Binder design against the sugar-specific transcriptional regulator TrmB from Nitrososphaeria

Target sequence: MDENTELTLIKNRPLERIFRNNIARVIDFLIINQQFNFTTAEISKSSEIPLRTVQRIIPQLVQNKIVIENKYKGKMKNYELNRNSKLVEILRLYSIETVNVFIEEALDEKRTRALISNSKLARIHPSTTVN

Starting minibinder: MEEFLEKVREDVKRIVREAPGEPPSEINTKAYYKYLEEIAENTGLSREEIRELIERVMDVIWDAIKEERAKQ

In silico complex, binder last:
Amino acid sequence: MDENTELTLIKNRPLERIFRNNIARVIDFLIINQQFNFTTAEISKSSEIPLRTVQRIIPQLVQNKIVIENKYKGKMKNYELNRNSKLVEILRLYSIETVNVFIEEALDEKRTRALISNSKLARIHPSTTVN
Amino acid sequence: MEEFLEKVREDVKRIVREAPGEPPSEINTKAYYKYLEEIAENTGLSREEIRELIERVMDVIWDAIKEERAKQ
């Protein structure tokens, strides 16, 4: 497992970053893949959550209208994000906003490093202020 | 923006052709995070432009996957 790649992907799970539970991880996965449909087994594999846990989570998300349950030939069921839900719209906006927070943190980090470097240079070669 | 989205489309089409056994959702997830990082590295965009670009990237990735898998 490539540690740097996996750490980057983990940092991009914005709901799990805060709530730190499997429900948040499932929602993060569905938001990224909002145009796809999944069985609980597929969600389990992709989210790295035990199948029995996904099987408990998904009905709760359906009941709260976060997820839509569809019948897919015979008795097989698959699930997709309910893109018509206002709650889902809010969760999507939260996920997008974390990108803005990440950008601001990266810019602030670069600015802080530049200030530290300039402070070290100024201390070595101070100049007289003319004000 | 349109040049970046066309790059995304062409990249994803190539990835789909080169990985015929990979589940579409895994291709989508890896592509989304890759281009999200590229968007985040572009510091000249407003918050609204970033939101629009993220949503358009999601659509472009999905369209490219759908189109290439239909040929298979």

Every structure and binding outcome here is a computed prediction, not a laboratory measurement.

Round 1. Does the binder with P24K, R51A, D59E and W62K exceed, match or fall short of the starting design in predicted binding?

Result: It exceeds it and becomes the parent sequence, the best so far. On helix 2, K24 keeps proline's contact with target F36, adds F38 and hydrogen-bonds to the N37 backbone. On helix 3, E59 trades a hydrogen bond to target Q35 for a salt bridge with R83. A51 still touches target I96, and K62 still meets Q35 and F36. The new polar links may help, but no swap is tested alone.

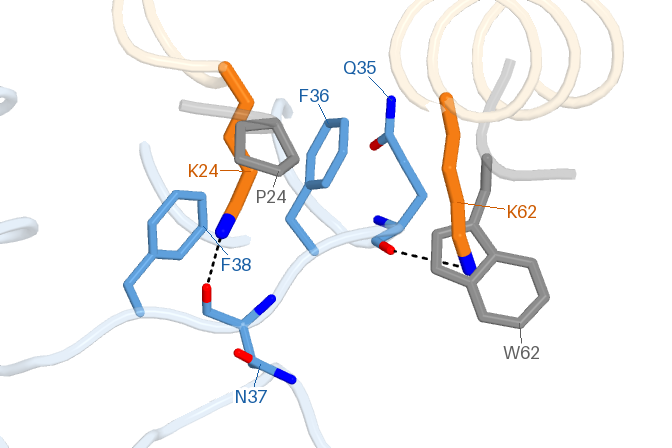
W62K and P24K beside target Q35, F36, N37 and F38, with old side chains gray, new ones orange and target residues blue. Each close-up shows one of several predicted models, with close polar atoms joined by dashes; the text follows the consensus of the predictions, so the two can differ.

Round 2. How does K62L look for binding?

Result: Poor; predicted binding deteriorates. Leucine keeps target F36 but exchanges Q35 for N33 and Q34, while binder K24 loses target N37 and F38. Lysine's flexible stem and charged tip may better suit this partly polar loop.

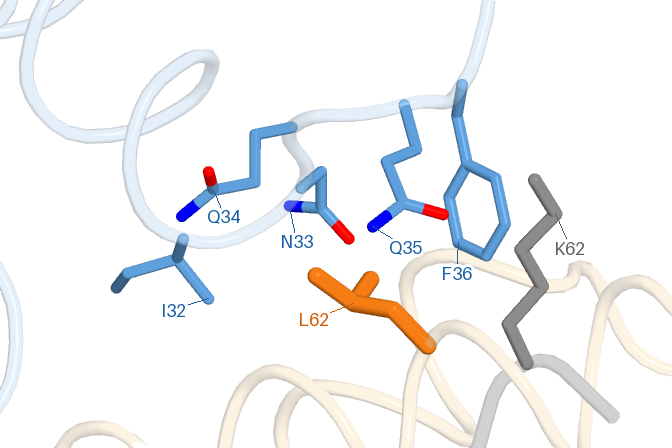
K62L with target I32, N33, Q34, Q35 and F36.

Round 3. Do S25Y, Y32N, A40I and I50F leave the binder better or worse than the parent sequence?

Result: Far worse, by prediction. Y25 keeps target F29 and F38 but lacks serine's hydrogen bond to S46. N32 offers target I32 a smaller, polar partner, while I40 adds contact with K11 and F50 settles against I96 and N100. The added bulk may shift helix 2, since binder K24 and L36 also lose contacts.

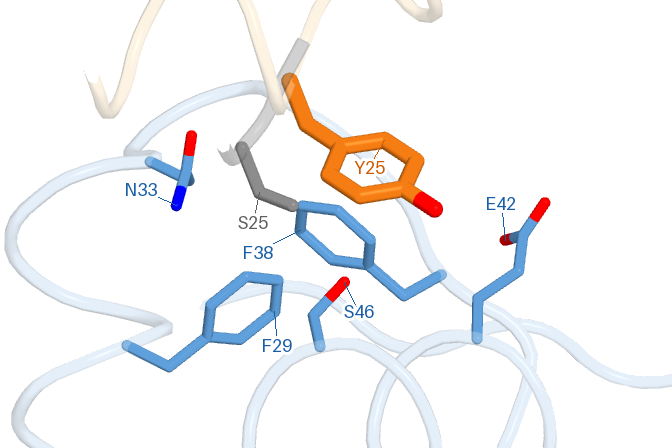
S25Y with target F29, N33, F38, E42 and S46.

Round 4. Suppose K30Q and A40L are introduced. What happens to binding?

Result: Predicted binding drops sharply, and the complex cannot be modelled reliably. In the parent sequence, K30 has no lasting target contact and A40 rests against target I103. Leucine might crowd that spot, but either swap could be responsible.

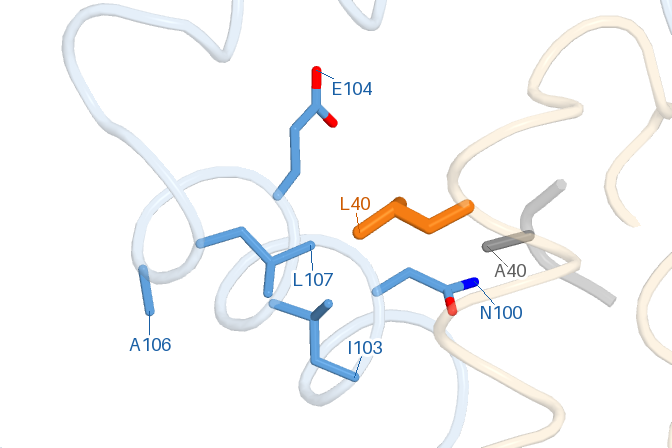
A40L with target N100, I103, E104, A106 and L107.

Round 5. Does K30H retain, exceed or fall short of the binding of the parent sequence?

Result: It falls far short in the prediction. Neither side chain at this helix 2 position steadily touches the target, so the contacts offer no explanation.

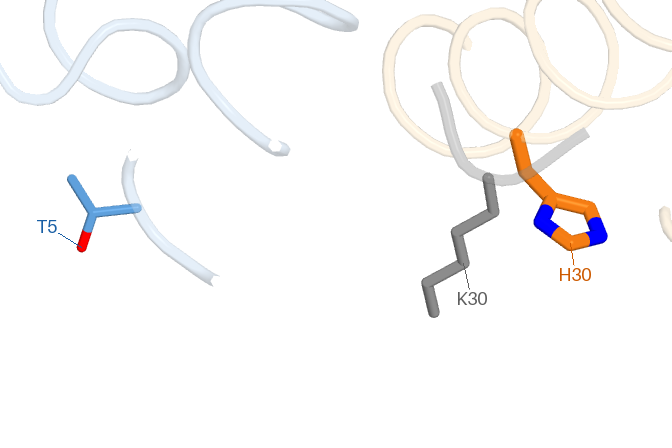
K30H with target T5.

Round 6. What is the outlook for Y33H?

Result: Unremarkable, with predicted binding about unchanged. Tyrosine lies against target T8, K11, N12 and I32 and hydrogen-bonds to the N12 backbone. Histidine keeps K11, N12 and a hydrogen bond to N12, suggesting that a smaller polar ring suffices. The parent sequence keeps Y33.

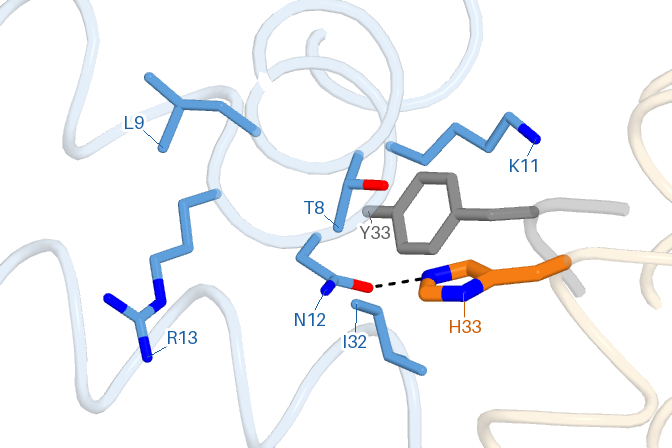
Y33H with target T8, L9, K11, N12, R13 and I32.

Round 7. Is binding better or worse with K30R, I54V, E55A and I65E?

Result: Worse, as computed. A55 gives up the salt bridge to target R92, and V54 loses a faint contact with V99. E65 only grazes target F36, as isoleucine does, and R30 stays clear. The lost bridge may matter, though round 5 makes replacing K30 suspect too.

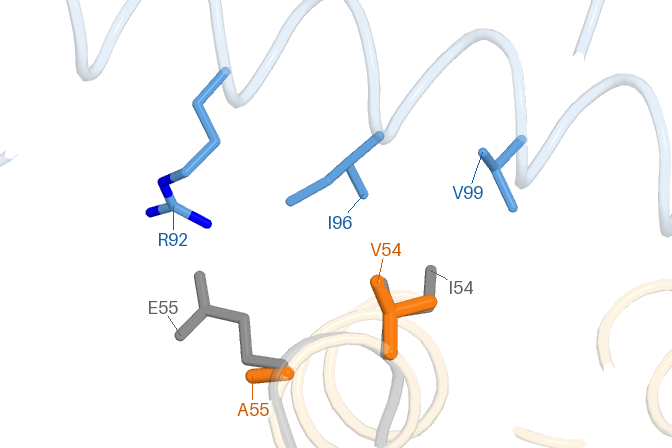
E55A and I54V with target R92, I96 and V99.

Round 8. What happens to binding when N28L, K30R, A51R and I61A go in?

Result: Predicted binding decreases greatly, with no trustworthy placement on the target. In the parent sequence, N28 hydrogen-bonds to target N33, Q35 and the I32 backbone, which a leucine side chain cannot do. That is a plausible cause, although the set also replaces K30, adds bulk beside target I96 and trims a residue brushing Q35.

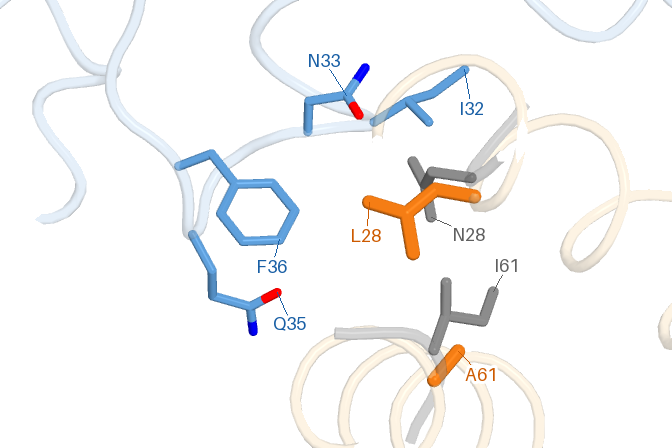
N28L and I61A with target I32, N33, Q35 and F36.

Round 9. Does a variant with E26D, N28F, A40V and I54D match, exceed or fall short of the parent sequence?

Result: Its predicted binding falls far short, and its position is uncertain. Phenylalanine cannot supply N28's hydrogen bonds either. D54 puts a charge where isoleucine skims hydrophobic target V99, V40 enlarges the residue facing I103, and D26 shortens one near S46. Their effects cannot be separated.

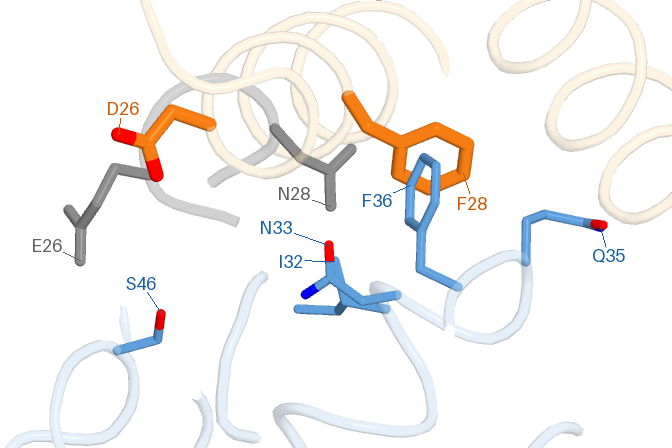
N28F and E26D with target I32, N33, Q35, F36 and S46.

Round 10. How do E38L, A40S, I61M and K62D look for binding?

Result: Very poor in the prediction. D62 keeps target Q35 but loses F36, perhaps because aspartate lacks a long nonpolar stem. Binder K24 again loses target N37 and F38. S40 touches target F102 as well as I103, while L38 and M61 make no lasting contact. No single swap can be blamed.

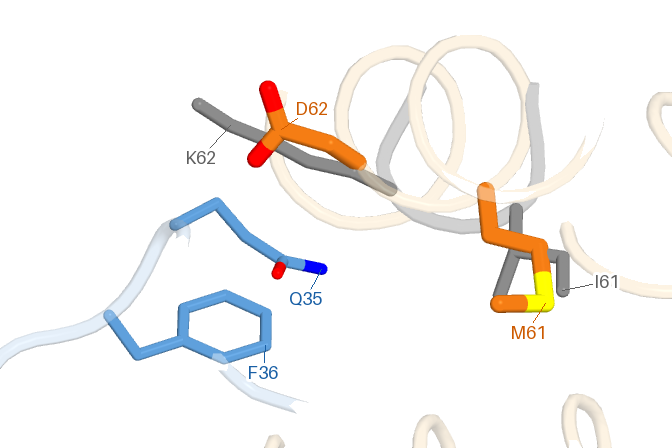
K62D and I61M with target Q35 and F36.

Round 11. Does E37K leave binding better or worse?

Result: Better, by prediction, and it joins the parent sequence. Glutamate at this helix 2 position has no stable target contact, whereas lysine reaches target I103. Its longer hydrocarbon stem probably covers some of that hydrophobic side chain.

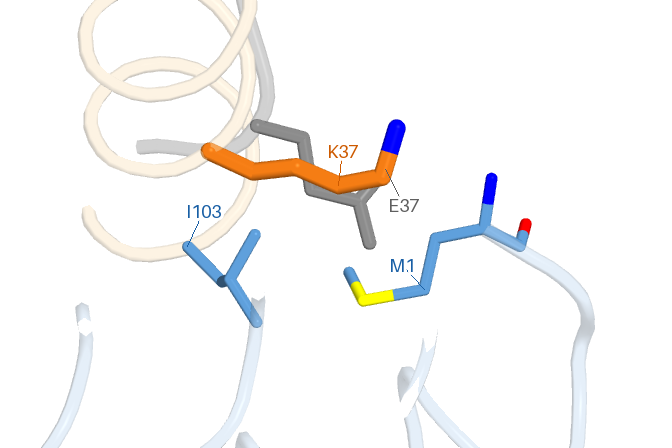
E37K with target M1 and I103, the earlier binder overlaid on the variant's pose.

Round 12. If K37R and E55R are introduced, what happens to binding?

Result: Predicted binding stays about level, and neither swap is kept. R37 retains target I103 and adds M1 and T5, but nears positively charged K110. R55 bridges to target E89 instead of R92, whose charge it now shares. Gains and repulsions may cancel.

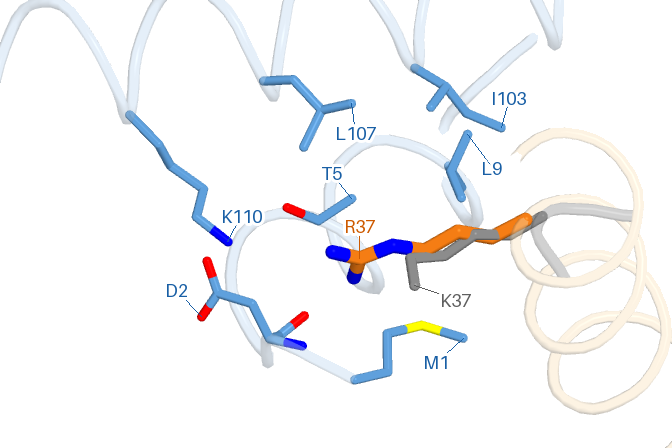
K37R with target M1, D2, T5, L9, I103, L107 and K110.

Round 13. Does M58F retain, exceed or fall short of the binding of the parent sequence?

Result: It is predicted to fall far short, with no dependable bound arrangement. From helix 3, methionine nestles against target I32, Q34 and Q35, its backbone hydrogen-bonding to Q35. A rigid, wider ring probably cannot fit where that flexible chain does.

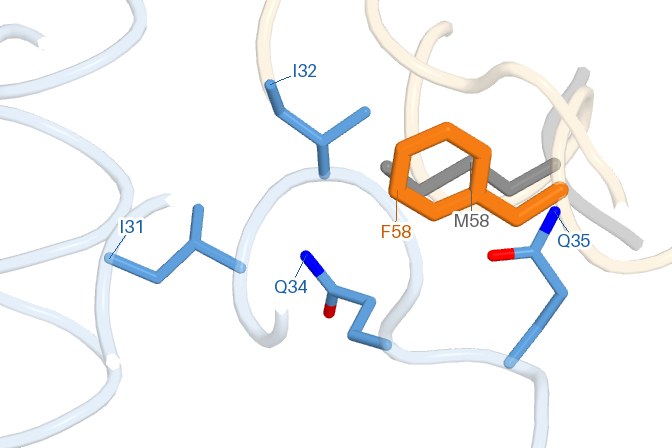
M58F with target I31, I32, Q34 and Q35, the variant overlaid on the earlier design's pose.

Round 14. How does binding look with K62F?

Result: Poor; modelled binding weakens. Phenylalanine touches target Q35 and F36 as lysine does, but binder N28 and M58 lose their hydrogen bonds to Q35, and Y33 loses its bond to N12. As with leucine, a wholly hydrophobic side chain here seems to unsettle polar contacts elsewhere.

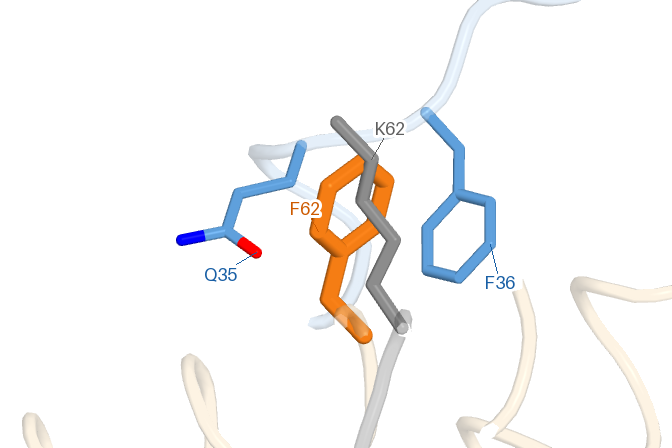
K62F with target Q35 and F36.

Round 15. Do T29D and K30A make the binder better or worse?

Result: Far worse, as predicted. Threonine lightly touches target I10, I32 and N33; aspartate exchanges I10 for K11, and A30 loses lysine's now faint contact with I10. A charge beside target I32 may be costly, but losing K30 could also account for the drop.

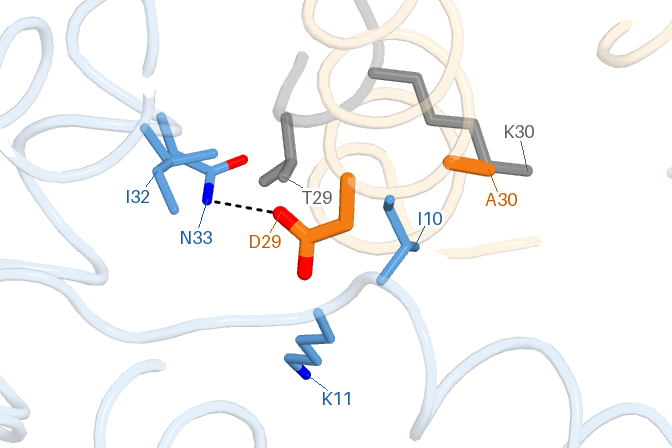
T29D and K30A with target I10, K11, I32 and N33.

Round 16. With I15V and E55D in place, what happens to binding?

Result: Predicted binding increases, and both enter the parent sequence. Position 15, on helix 1, has no regular target contact before or after. The shorter D55 keeps the salt bridge to target R92 but no longer lies against it. These contacts neither explain the gain nor show which swap produces it.

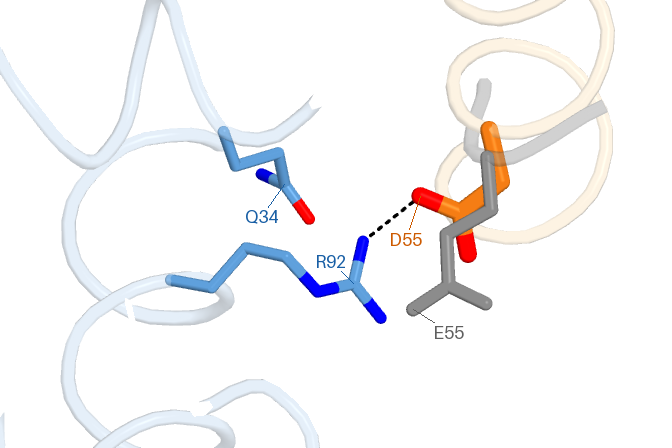
E55D with target Q34 and R92.

Round 17. Does a variant with N28D, E41D, R47N and E59Q retain, exceed or fall short of the binding of the parent sequence?

Result: It falls far short in the prediction, and no reliable complex emerges. Aspartate lacks the amide group with which N28 can donate hydrogen bonds. Neutral N47 cannot replace arginine's salt bridges to target E97 and E104, nor Q59 the bridge to R83. D41 shortens a residue skimming target I103 and L107. Several losses may add up.

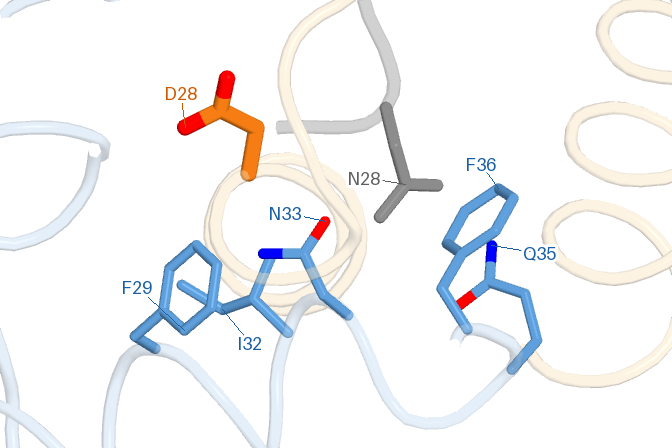
N28D with target F29, I32, N33, Q35 and F36, the variant overlaid on the earlier design's pose.

The best design overall comes from round 16 and carries I15V, P24K, E37K, R51A, E55D, D59E and W62K. It is predicted to bind far better than the start, with a confidently modelled interface.

Final sequence: MEEFLEKVREDVKRVVREAPGEPKSEINTKAYYKYLKEIAENTGLSREEIAELIDRVMEVIKDAIKEERAKQ

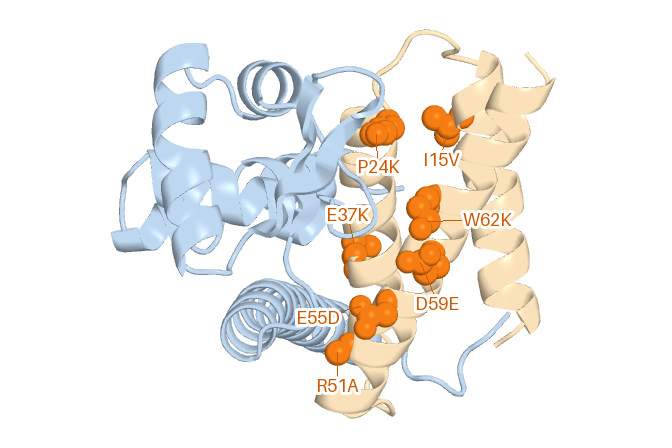
The final complex, with the target pale blue, the binder pale orange and side chains that differ from the start as orange spheres.

Around the target's Q34 to F38 loop, the predictions favor flexible or hydrogen-bonding side chains: lysines at binder positions 24 and 62, serine at 25 reaching target S46, asparagine at 28 and methionine at 58. They disfavor phenylalanine at 58, and leucine or phenylalanine at 62. Every replacement of N28 fares badly, though always alongside other swaps.

Against hydrophobic target I32, I96, V99 and I103, the favored design presents T29, Y32, Y33, L36, the stem of K37 and a small A40, with histidine tolerated at 33. It pairs binder R47 with target E97 and E104, D55 with R92, and E59 with R83, although arginine at 55 is tolerated alongside K37R. Finally, the predictions favor keeping binder K30: it hardly touches the target, yet every variant that replaces it does worse.